The target is small ribosomal subunit protein uS8c.

Target sequence: MGKDTIADIITCIRNADMNRKGTVRIVSTNITENIVKILLREGFIENARKHQERNKYFLVLTLRHRRNKKGPYLNTFHLKRVSRPGLRIYSNYQRIPRILGGMGIAILSTSRGIMTDREARLEGIGGEILCYIW

Starting minibinder sequence: GAEELFEKMKENARKEFRYLRENGASAREALTLAINMRVEALEAVAELSKYVDEKYLEKLFDDVFDVIDEEFKKFLQ

Modelled complex:
């Protein structure tokens, strides 16, 4: 059973958009919790709560929406997977792609944990580039 | 070779960003293009590094990123 946590998050967000939902429910893992914490801290989502159902933990994310339009509530950020099982992509801190104008971030898996490109630069460490969020 | 690929990537970036400007695209649409092209360049480096020295690729790769960043900045002006 292969696991691609980033792909799962993207799929869940897309399904919520397609079903006109303002919330996303994701299985809670160490990786998903850290990514969601970054999403919340950086302002990409409105809220996140950890919820237990039976013997499993889930994260419930509240997505931002465009209230002044007659469409469904839609997520206002994008997430693109970079590194994947078939092609791992690593970078040292000096070569982490800059996100112009501070309009987005890169999330890295480093020896000191999952962090943003800014945090990795400040610590002077590189890692695997998991995804871009903008 | 690798040089031709990265030159093509730079040329394509200039064309795609010009198209967006001419059609009144938003800064967010331009950002999406910039990120997608950066990912394509990163994937190319990762694949080529199996066959070609990574230090050599770094120069070509940096040039592509510089072009992408330069083109994106035009949407901020």

Every structure and binding change described here was predicted by a computational model, and none was observed in an experiment.

## Candidate 1: positions 36, 46 and 72

The binder received p.Asn36Asp, p.Ala46Val and p.Phe72Tyr. Asn36 had touched target Lys80, Ala46 target Leu87, and Phe72 target Leu100 and Met103. The candidate ranked worse than the starting design, which remained the incumbent. No reliable bound arrangement emerged, so the responsible replacement could not be identified.

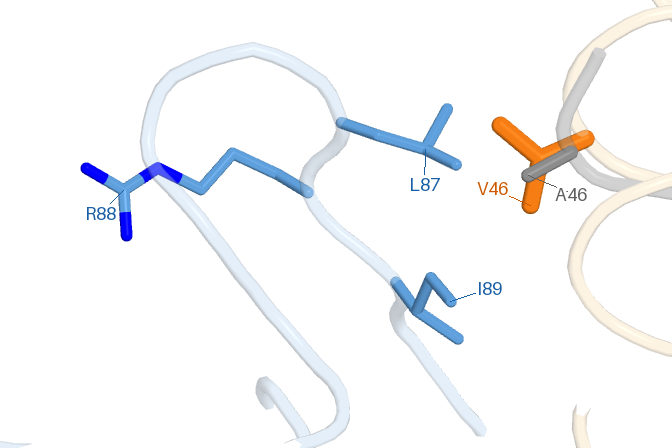
Binder p.Ala46Val near target Leu87, Arg88 and Ile89, with the old side chain gray, the new one orange and target residues blue. Dashes in these pictures mark polar contacts in a single prediction; only those that persist from model to model count as bonds in the text.

## Candidate 2: positions 36 and 61

Here p.Asn36Asp, beside target Lys80, was paired with p.Phe61Met, whose original ring rested against target Arg95. The ranking hardly moved, and the incumbent stayed. Asp36 formed a salt bridge with Lys80, while Met61 made no lasting contact. A gain and a loss may have cancelled, or neither mattered much.

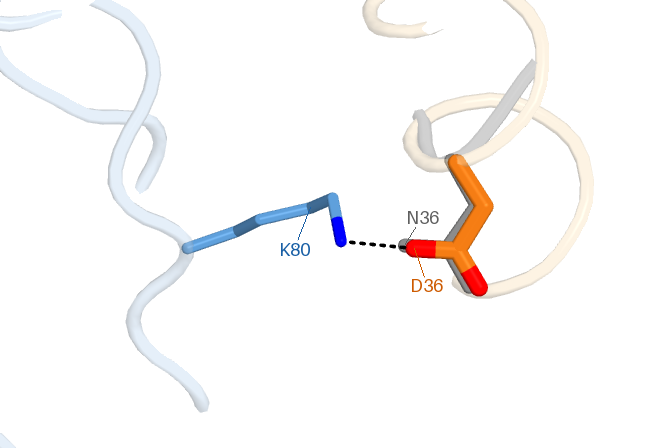
Binder p.Asn36Asp beside target Lys80.

## Candidate 3: position 27

The replacement p.Ala27Met lengthened a helix 2 residue that had no consistent contact with the target. Predicted binding was essentially unchanged, and it was not kept. Met27 reached target Met103, and binder Ala34 met target Leu100, but these extra nonpolar contacts apparently added little.

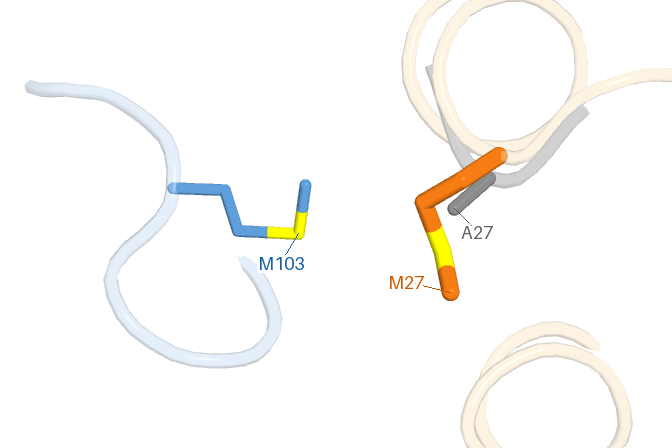
Binder p.Ala27Met beside target Met103.

## Candidate 4: positions 43 and 54

This candidate combined p.Glu43Tyr in helix 2 with p.Glu54Arg in helix 3. Glu43 had formed a salt bridge with target Arg84 and touched Leu87, while Glu54 had no regular partner. It ranked better and became the incumbent, carrying both replacements forward.

Tyr43 lay against target Val82, Arg84, Leu87 and Ile89 and hydrogen-bonded to the Val82 backbone. Arg54 only grazed target Tyr90. A ring covering this largely nonpolar patch plausibly outweighed the lost salt bridge, though neither replacement was tested alone.

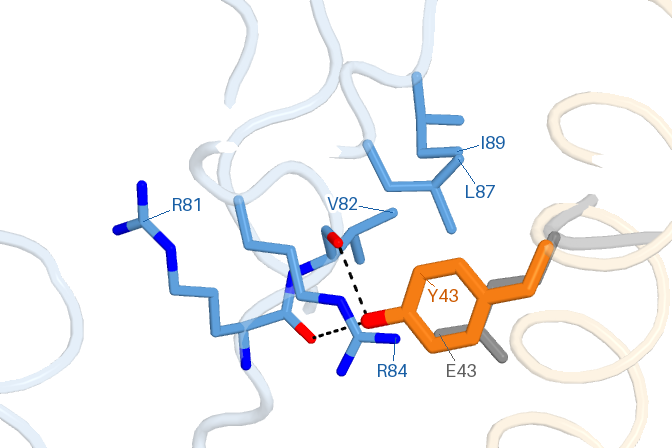
Binder p.Glu43Tyr among target Arg81, Val82, Arg84, Leu87 and Ile89.

## Candidate 5: position 47

With p.Glu47Lys, a binder residue touching target Leu87 reversed its charge. The candidate ranked about level with the incumbent and was set aside. Lys47 kept the contact, probably because either side chain offers leucine a hydrocarbon stem. Elsewhere, two contacts with target Leu100 and a hydrogen bond to Tyr132 disappeared at no evident cost.

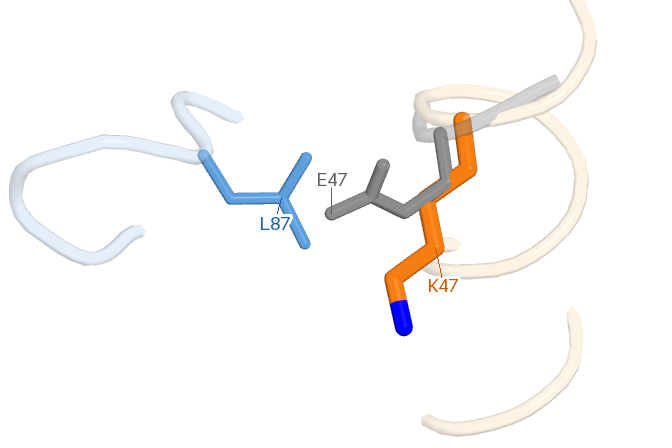
Binder p.Glu47Lys beside target Leu87.

## Candidate 6: positions 38 and 43

Next came p.Arg38Ser and p.Tyr43Trp. Arg38 had touched and hydrogen-bonded to target Tyr132, and Tyr43 covered the patch around target Val82. The pair was predicted to impair binding severely, and the model could not place the binder with confidence. Serine may have been too short to reach Tyr132, or tryptophan too bulky for the patch.

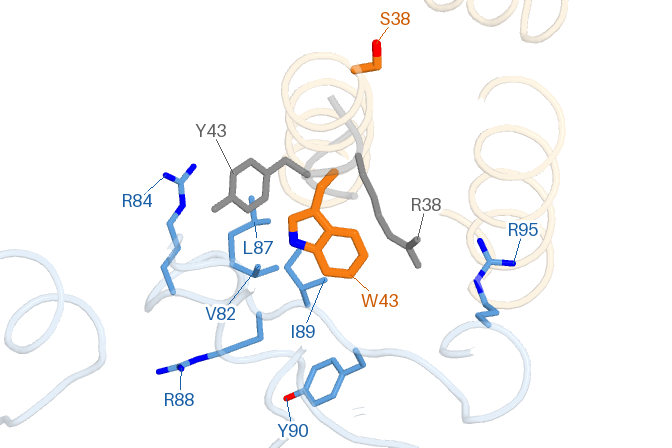
Binder p.Tyr43Trp and p.Arg38Ser, overlaid on the incumbent's pose, with target residues including Val82, Arg84, Leu87 and Ile89.

## Candidate 7: position 65

In helix 3, p.Phe65Gln exchanged a ring resting on target Leu100 for a polar amide. This was predicted to improve binding, and the candidate became the incumbent. Gln65 had no persistent partner, and binder Ala34 lost its contact with Leu100 while Arg38 lost its hydrogen bond to target Tyr132. The contacts do not explain the gain.

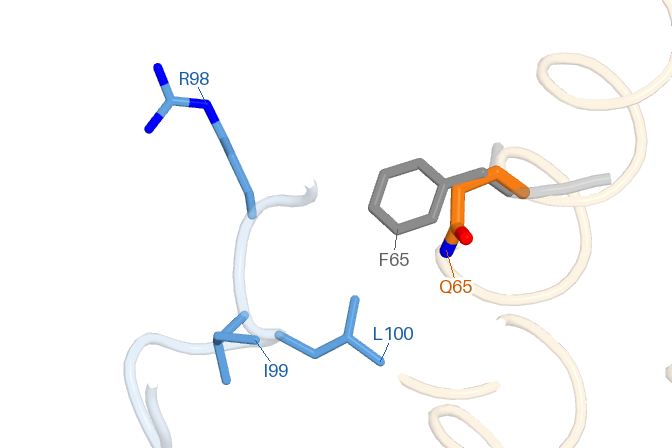
Binder p.Phe65Gln near target Arg98, Ile99 and Leu100.

## Candidate 8: positions 36, 43 and 69

The replacements were p.Asn36Trp, p.Tyr43Leu and p.Asp69Glu. Asn36 had hydrogen-bonded to target Lys80, Tyr43 to the target Val82 backbone, and Asp69 had touched target Leu100. The incumbent held, as this candidate ranked worse.

Trp36 touched target Lys80 and Trp134, and Glu69 still met Leu100, but both hydrogen bonds were gone. Leu43 reached only target Leu87 and Ile89. Lost polar anchors and thinner coverage of the patch could each have contributed.

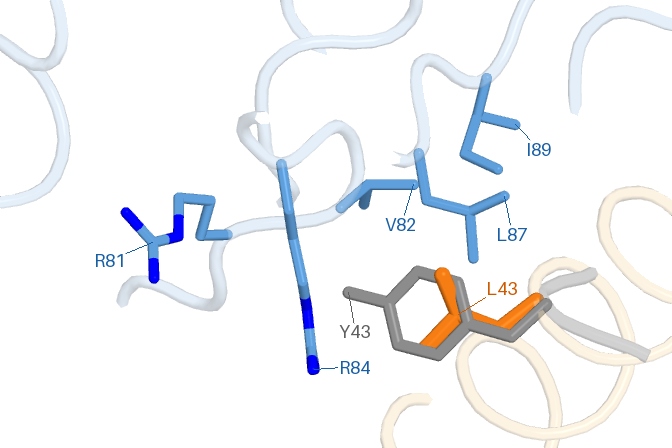
Binder p.Tyr43Leu among target Arg81, Val82, Arg84, Leu87 and Ile89.

## Candidate 9: positions 38, 69 and 72

This candidate carried p.Arg38Tyr, p.Asp69Tyr and p.Phe72Leu. Arg38 had lain against target Pro97 and Tyr132 and hydrogen-bonded to the Arg98 backbone, while the other two touched target Leu100. It ranked far worse and yielded no trustworthy complex. A rigid ring at 38 might have missed the backbone bond, but the three effects could not be separated.

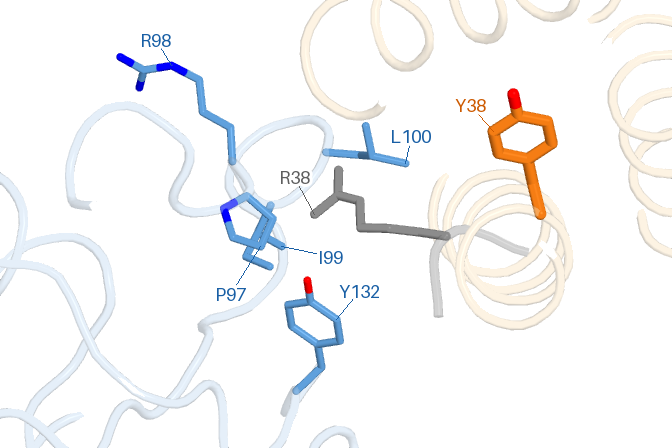
Binder p.Arg38Tyr, overlaid on the incumbent's pose, near target Pro97, Arg98, Leu100 and Tyr132.

## Candidate 10: position 38

On its own, p.Arg38Asn shortened the binder side chain that spanned target Pro97, Arg98 and Tyr132. Predicted binding fell sharply, so it was dropped. The binder's placement became uncertain. Asparagine can donate hydrogen bonds, but perhaps could not reach the Arg98 backbone.

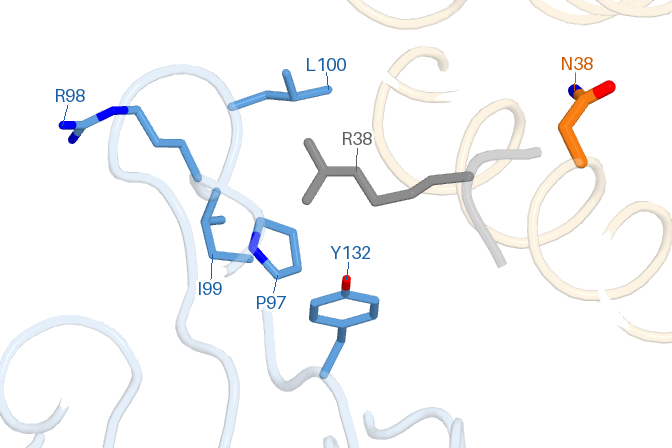
Binder p.Arg38Asn, overlaid on the incumbent's pose, near target Pro97, Arg98 and Tyr132.

## Candidate 11: positions 34 and 68

Two binder residues without stable target contacts were changed by p.Ala34Arg and p.Ile68Arg. The result ranked far below the incumbent, with no dependable docking arrangement. Both positions lie near the target's Leu100 loop, where long, charged side chains may have crowded the interface or disturbed the binder's own helix packing.

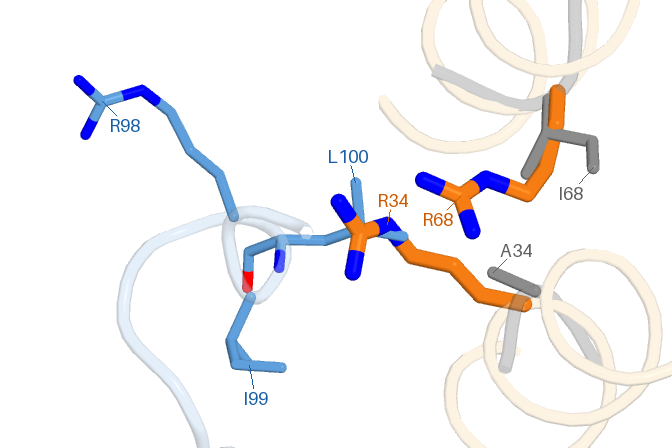
Binder p.Ala34Arg and p.Ile68Arg, overlaid on the incumbent's pose, near target Arg98, Ile99 and Leu100.

## Candidate 12: positions 43 and 65

Here p.Tyr43Gln removed the ring from the target's Val82 patch, and p.Gln65Ala trimmed a residue with no regular partner. They were predicted to impair binding and were not retained.

Gln43 preserved the bond to the Val82 backbone, but its side chain rested only on target Leu87 and Ile89. Ala65 remained out of contact, and binder Asn36 and Arg38 lost their hydrogen bonds. Tyrosine's broad face may therefore matter in addition to its hydroxyl.

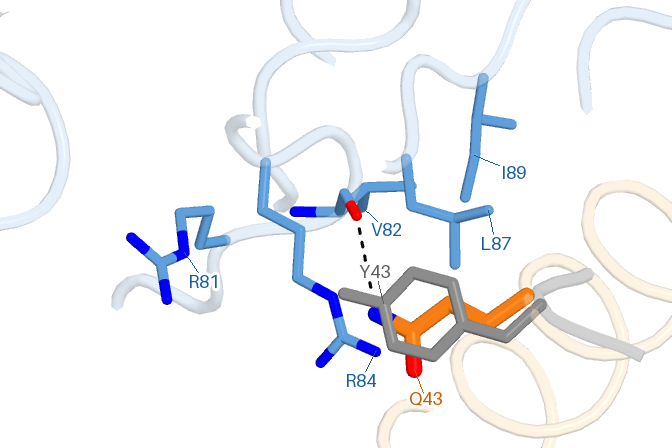
Binder p.Tyr43Gln among target Arg81, Val82, Arg84, Leu87 and Ile89.

## Candidate 13: positions 28, 31 and 46

Helix 2 received p.Arg28Lys, p.Leu31Phe and p.Ala46Val. Arg28 had hydrogen-bonded to the backbone of target Thr76 and Trp134, Leu31 touched target Met103 and Trp134, and Ala46 touched target Leu87. This combination ranked far worse.

Lys28 lost both bonds and sat near the likewise positive target Arg66. Phe31 added target Ile99 and Val46 added Ile89, but binder Arg38 lost its backbone bond. The extra nonpolar contact apparently could not compensate, and the added bulk may itself have hurt.

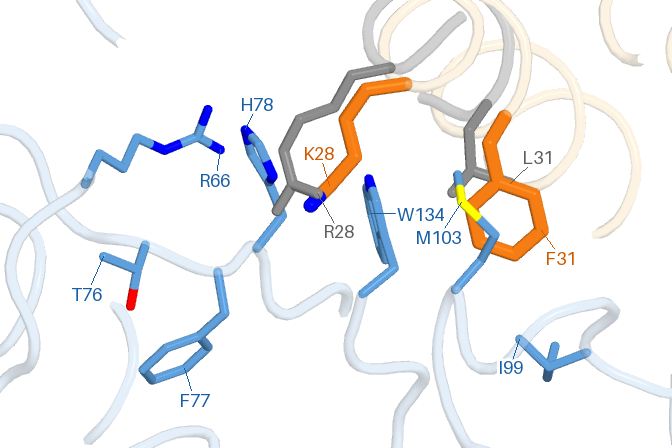
Binder p.Leu31Phe and p.Arg28Lys near target Arg66, Thr76, Ile99, Met103 and Trp134.

## Candidate 14: positions 38 and 43

The pair p.Arg38Leu and p.Tyr43Glu altered the residues bonded to the target backbone at Arg98 and Val82, respectively. A large loss of binding was predicted, and the incumbent stayed. No convincing complex was found. Leucine's side chain cannot hydrogen-bond, and returning to glutamate gave up the ring, so both may have contributed.

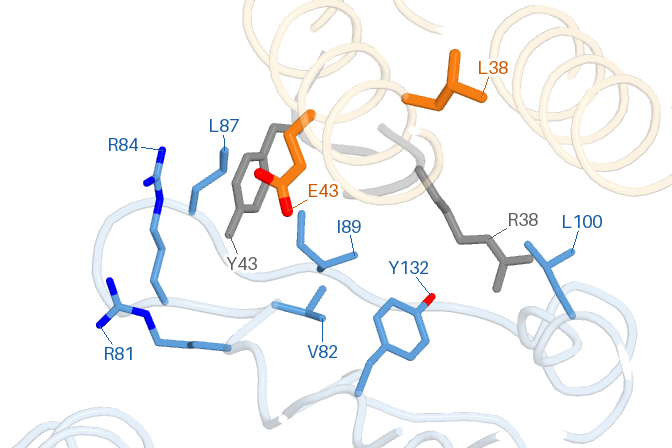
Binder p.Tyr43Glu and p.Arg38Leu, overlaid on the incumbent's pose, with target residues including Val82, Arg84, Leu87 and Tyr132.

## Candidate 15: positions 31 and 39

This candidate joined p.Leu31Thr, facing target Met103 and Trp134, with p.Val39Leu, facing target Lys80 and Tyr132. It ranked far worse than the incumbent. Thr31 touched target Leu100 and Trp134 but not Met103. Leu39 added target Val82, while binder Asn36 no longer rested against Lys80. Too little bulk at 31, too much at 39, or both could have spoiled the fit.

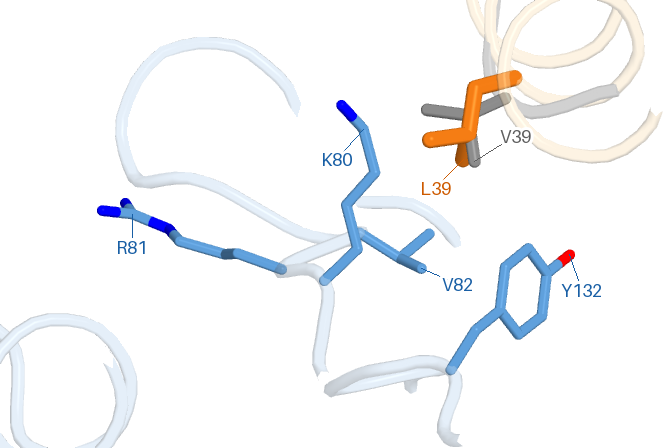
Binder p.Val39Leu near target Lys80, Arg81, Val82 and Tyr132.

## Candidate 16: positions 27, 34 and 38

The replacements were p.Ala27Lys, p.Ala34Gly and p.Arg38Gln. Neither alanine had a consistent partner, whereas Arg38 touched target Pro97 and Tyr132 and bonded to the Arg98 backbone. The candidate ranked better, and all three passed into the new incumbent.

Gln38 kept those interactions and added a hydrogen bond to Tyr132. Lys27 reached target Met103, and Gly34 brushed Leu100. Binder Arg28, Leu42 and Ile68 gained contacts with target His78, Pro97 and Leu100, respectively. Glutamine, one carbon longer than asparagine, may have supplied the necessary reach while glycine allowed a closer approach, but no single replacement can be credited.

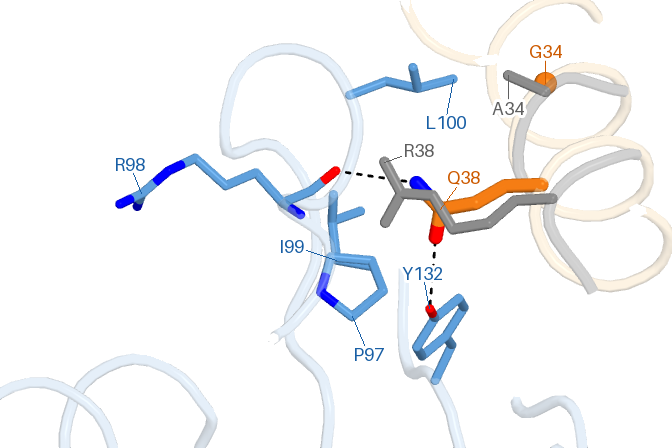
Binder p.Arg38Gln and p.Ala34Gly near target Pro97, Arg98, Leu100 and Tyr132.

## Candidate 17: positions 46 and 61

Here p.Ala46Arg enlarged a residue touching target Leu87, and p.Phe61Ala removed a ring that only skimmed target Arg95. Together they were predicted to impair binding and were discarded. Arg46 added target Ile89 and bonded to the Arg88 backbone, but Ala61 had no partner and binder Gln38 lost its bond to target Tyr132. Crowding at 46 or lost internal support at 61 might have shifted the helices.

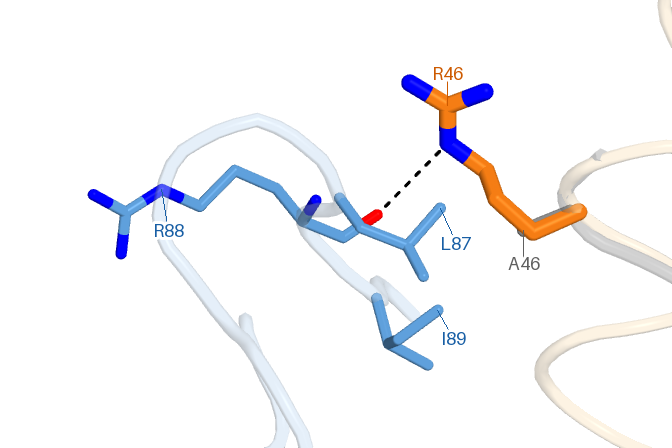
Binder p.Ala46Arg near target Leu87, Arg88 and Ile89.

## Candidate 18: position 58

In helix 3, p.Glu58Arg reversed the charge of a residue salt-bridged to target Arg95. It ranked worse, leaving the incumbent in place. Arg58 still touched Arg95, so repulsion between two positive side chains had probably replaced an attraction.

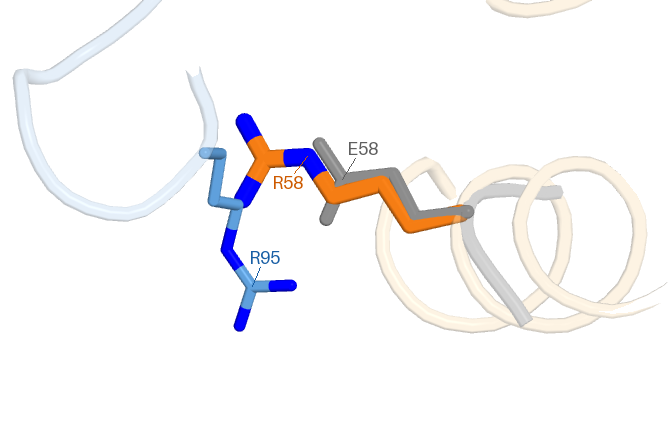
Binder p.Glu58Arg beside target Arg95.

## Candidate 19: position 39

The replacement p.Val39Phe put a ring where valine had met target Lys80 and Tyr132. The candidate ranked far worse and was not adopted. Phe39 additionally reached target Val82 and Pro97, but binder Gln38 lost its backbone bond, Lys27 lost target Met103, and Leu31 lost target Leu100. The larger side chain likely pushed helix 2 out of position, as leucine may have done earlier.

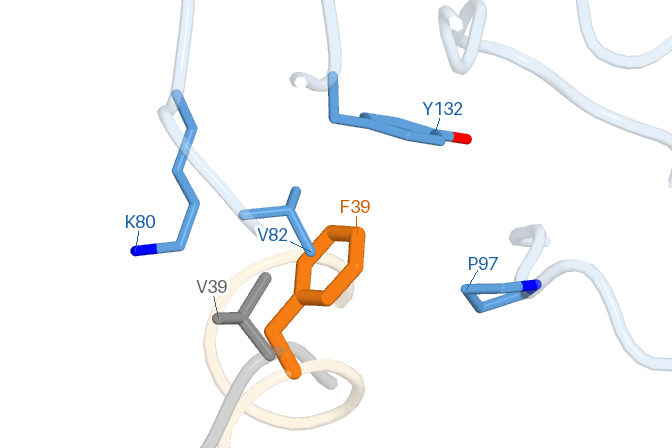
Binder p.Val39Phe among target Lys80, Val82, Pro97 and Tyr132.

## The resulting design

Candidate 16 was the best overall, ranking far better than the start, with a confidently predicted interface. It carried p.Ala27Lys, p.Ala34Gly, p.Arg38Gln, p.Glu43Tyr, p.Glu54Arg and p.Phe65Gln.

Final sequence: GAEELFEKMKENARKEFRYLRENGASKREALTLGINMQVEALYAVAELSKYVDRKYLEKLFDDVQDVIDEEFKKFLQ

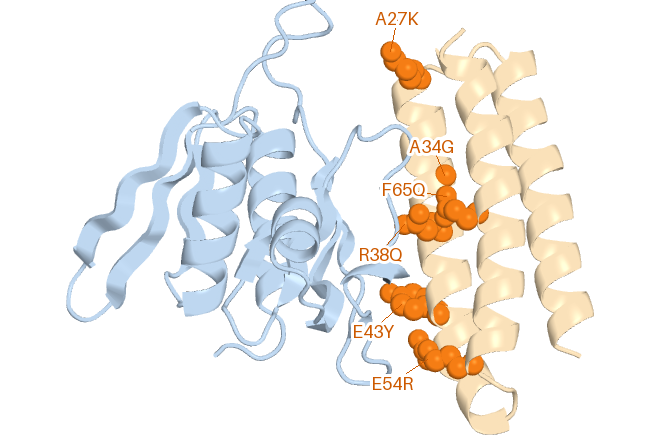
The final complex, with the target pale blue, the binder pale orange and side chains that differ from the start shown as orange spheres.

## What the predictions favor

Helix 2 carried most of the modelled interface. Binder Arg28, Leu31, Thr32 and Ile35 surrounded target Trp134, combining hydrogen bonds with medium-sized nonpolar side chains, and Asn36 bonded to target Lys80. The predictions favored a compact valine at binder position 39 and a tyrosine at 43 that both covered the target's Val82, Leu87 and Ile89 patch and bonded to its backbone. Position 38 suited a long, flexible hydrogen-bond donor, arginine or glutamine, reaching the target Arg98 backbone.

On helix 3, the favored design set acidic Glu58 and Asp62 against target Arg95, and nonpolar Ile68 and Phe72 against target Leu100. Glutamine was preferred to phenylalanine at 65, for reasons that remained unclear.

The predictions argued most directly against asparagine at binder position 38, a bulky ring at 39 and positive charge at 58. Enlarging 46 or placing arginines at 34 and 68 also fared poorly, though only combinations were tested. Added contacts were a poor guide to predicted binding when they came at the expense of existing hydrogen bonds.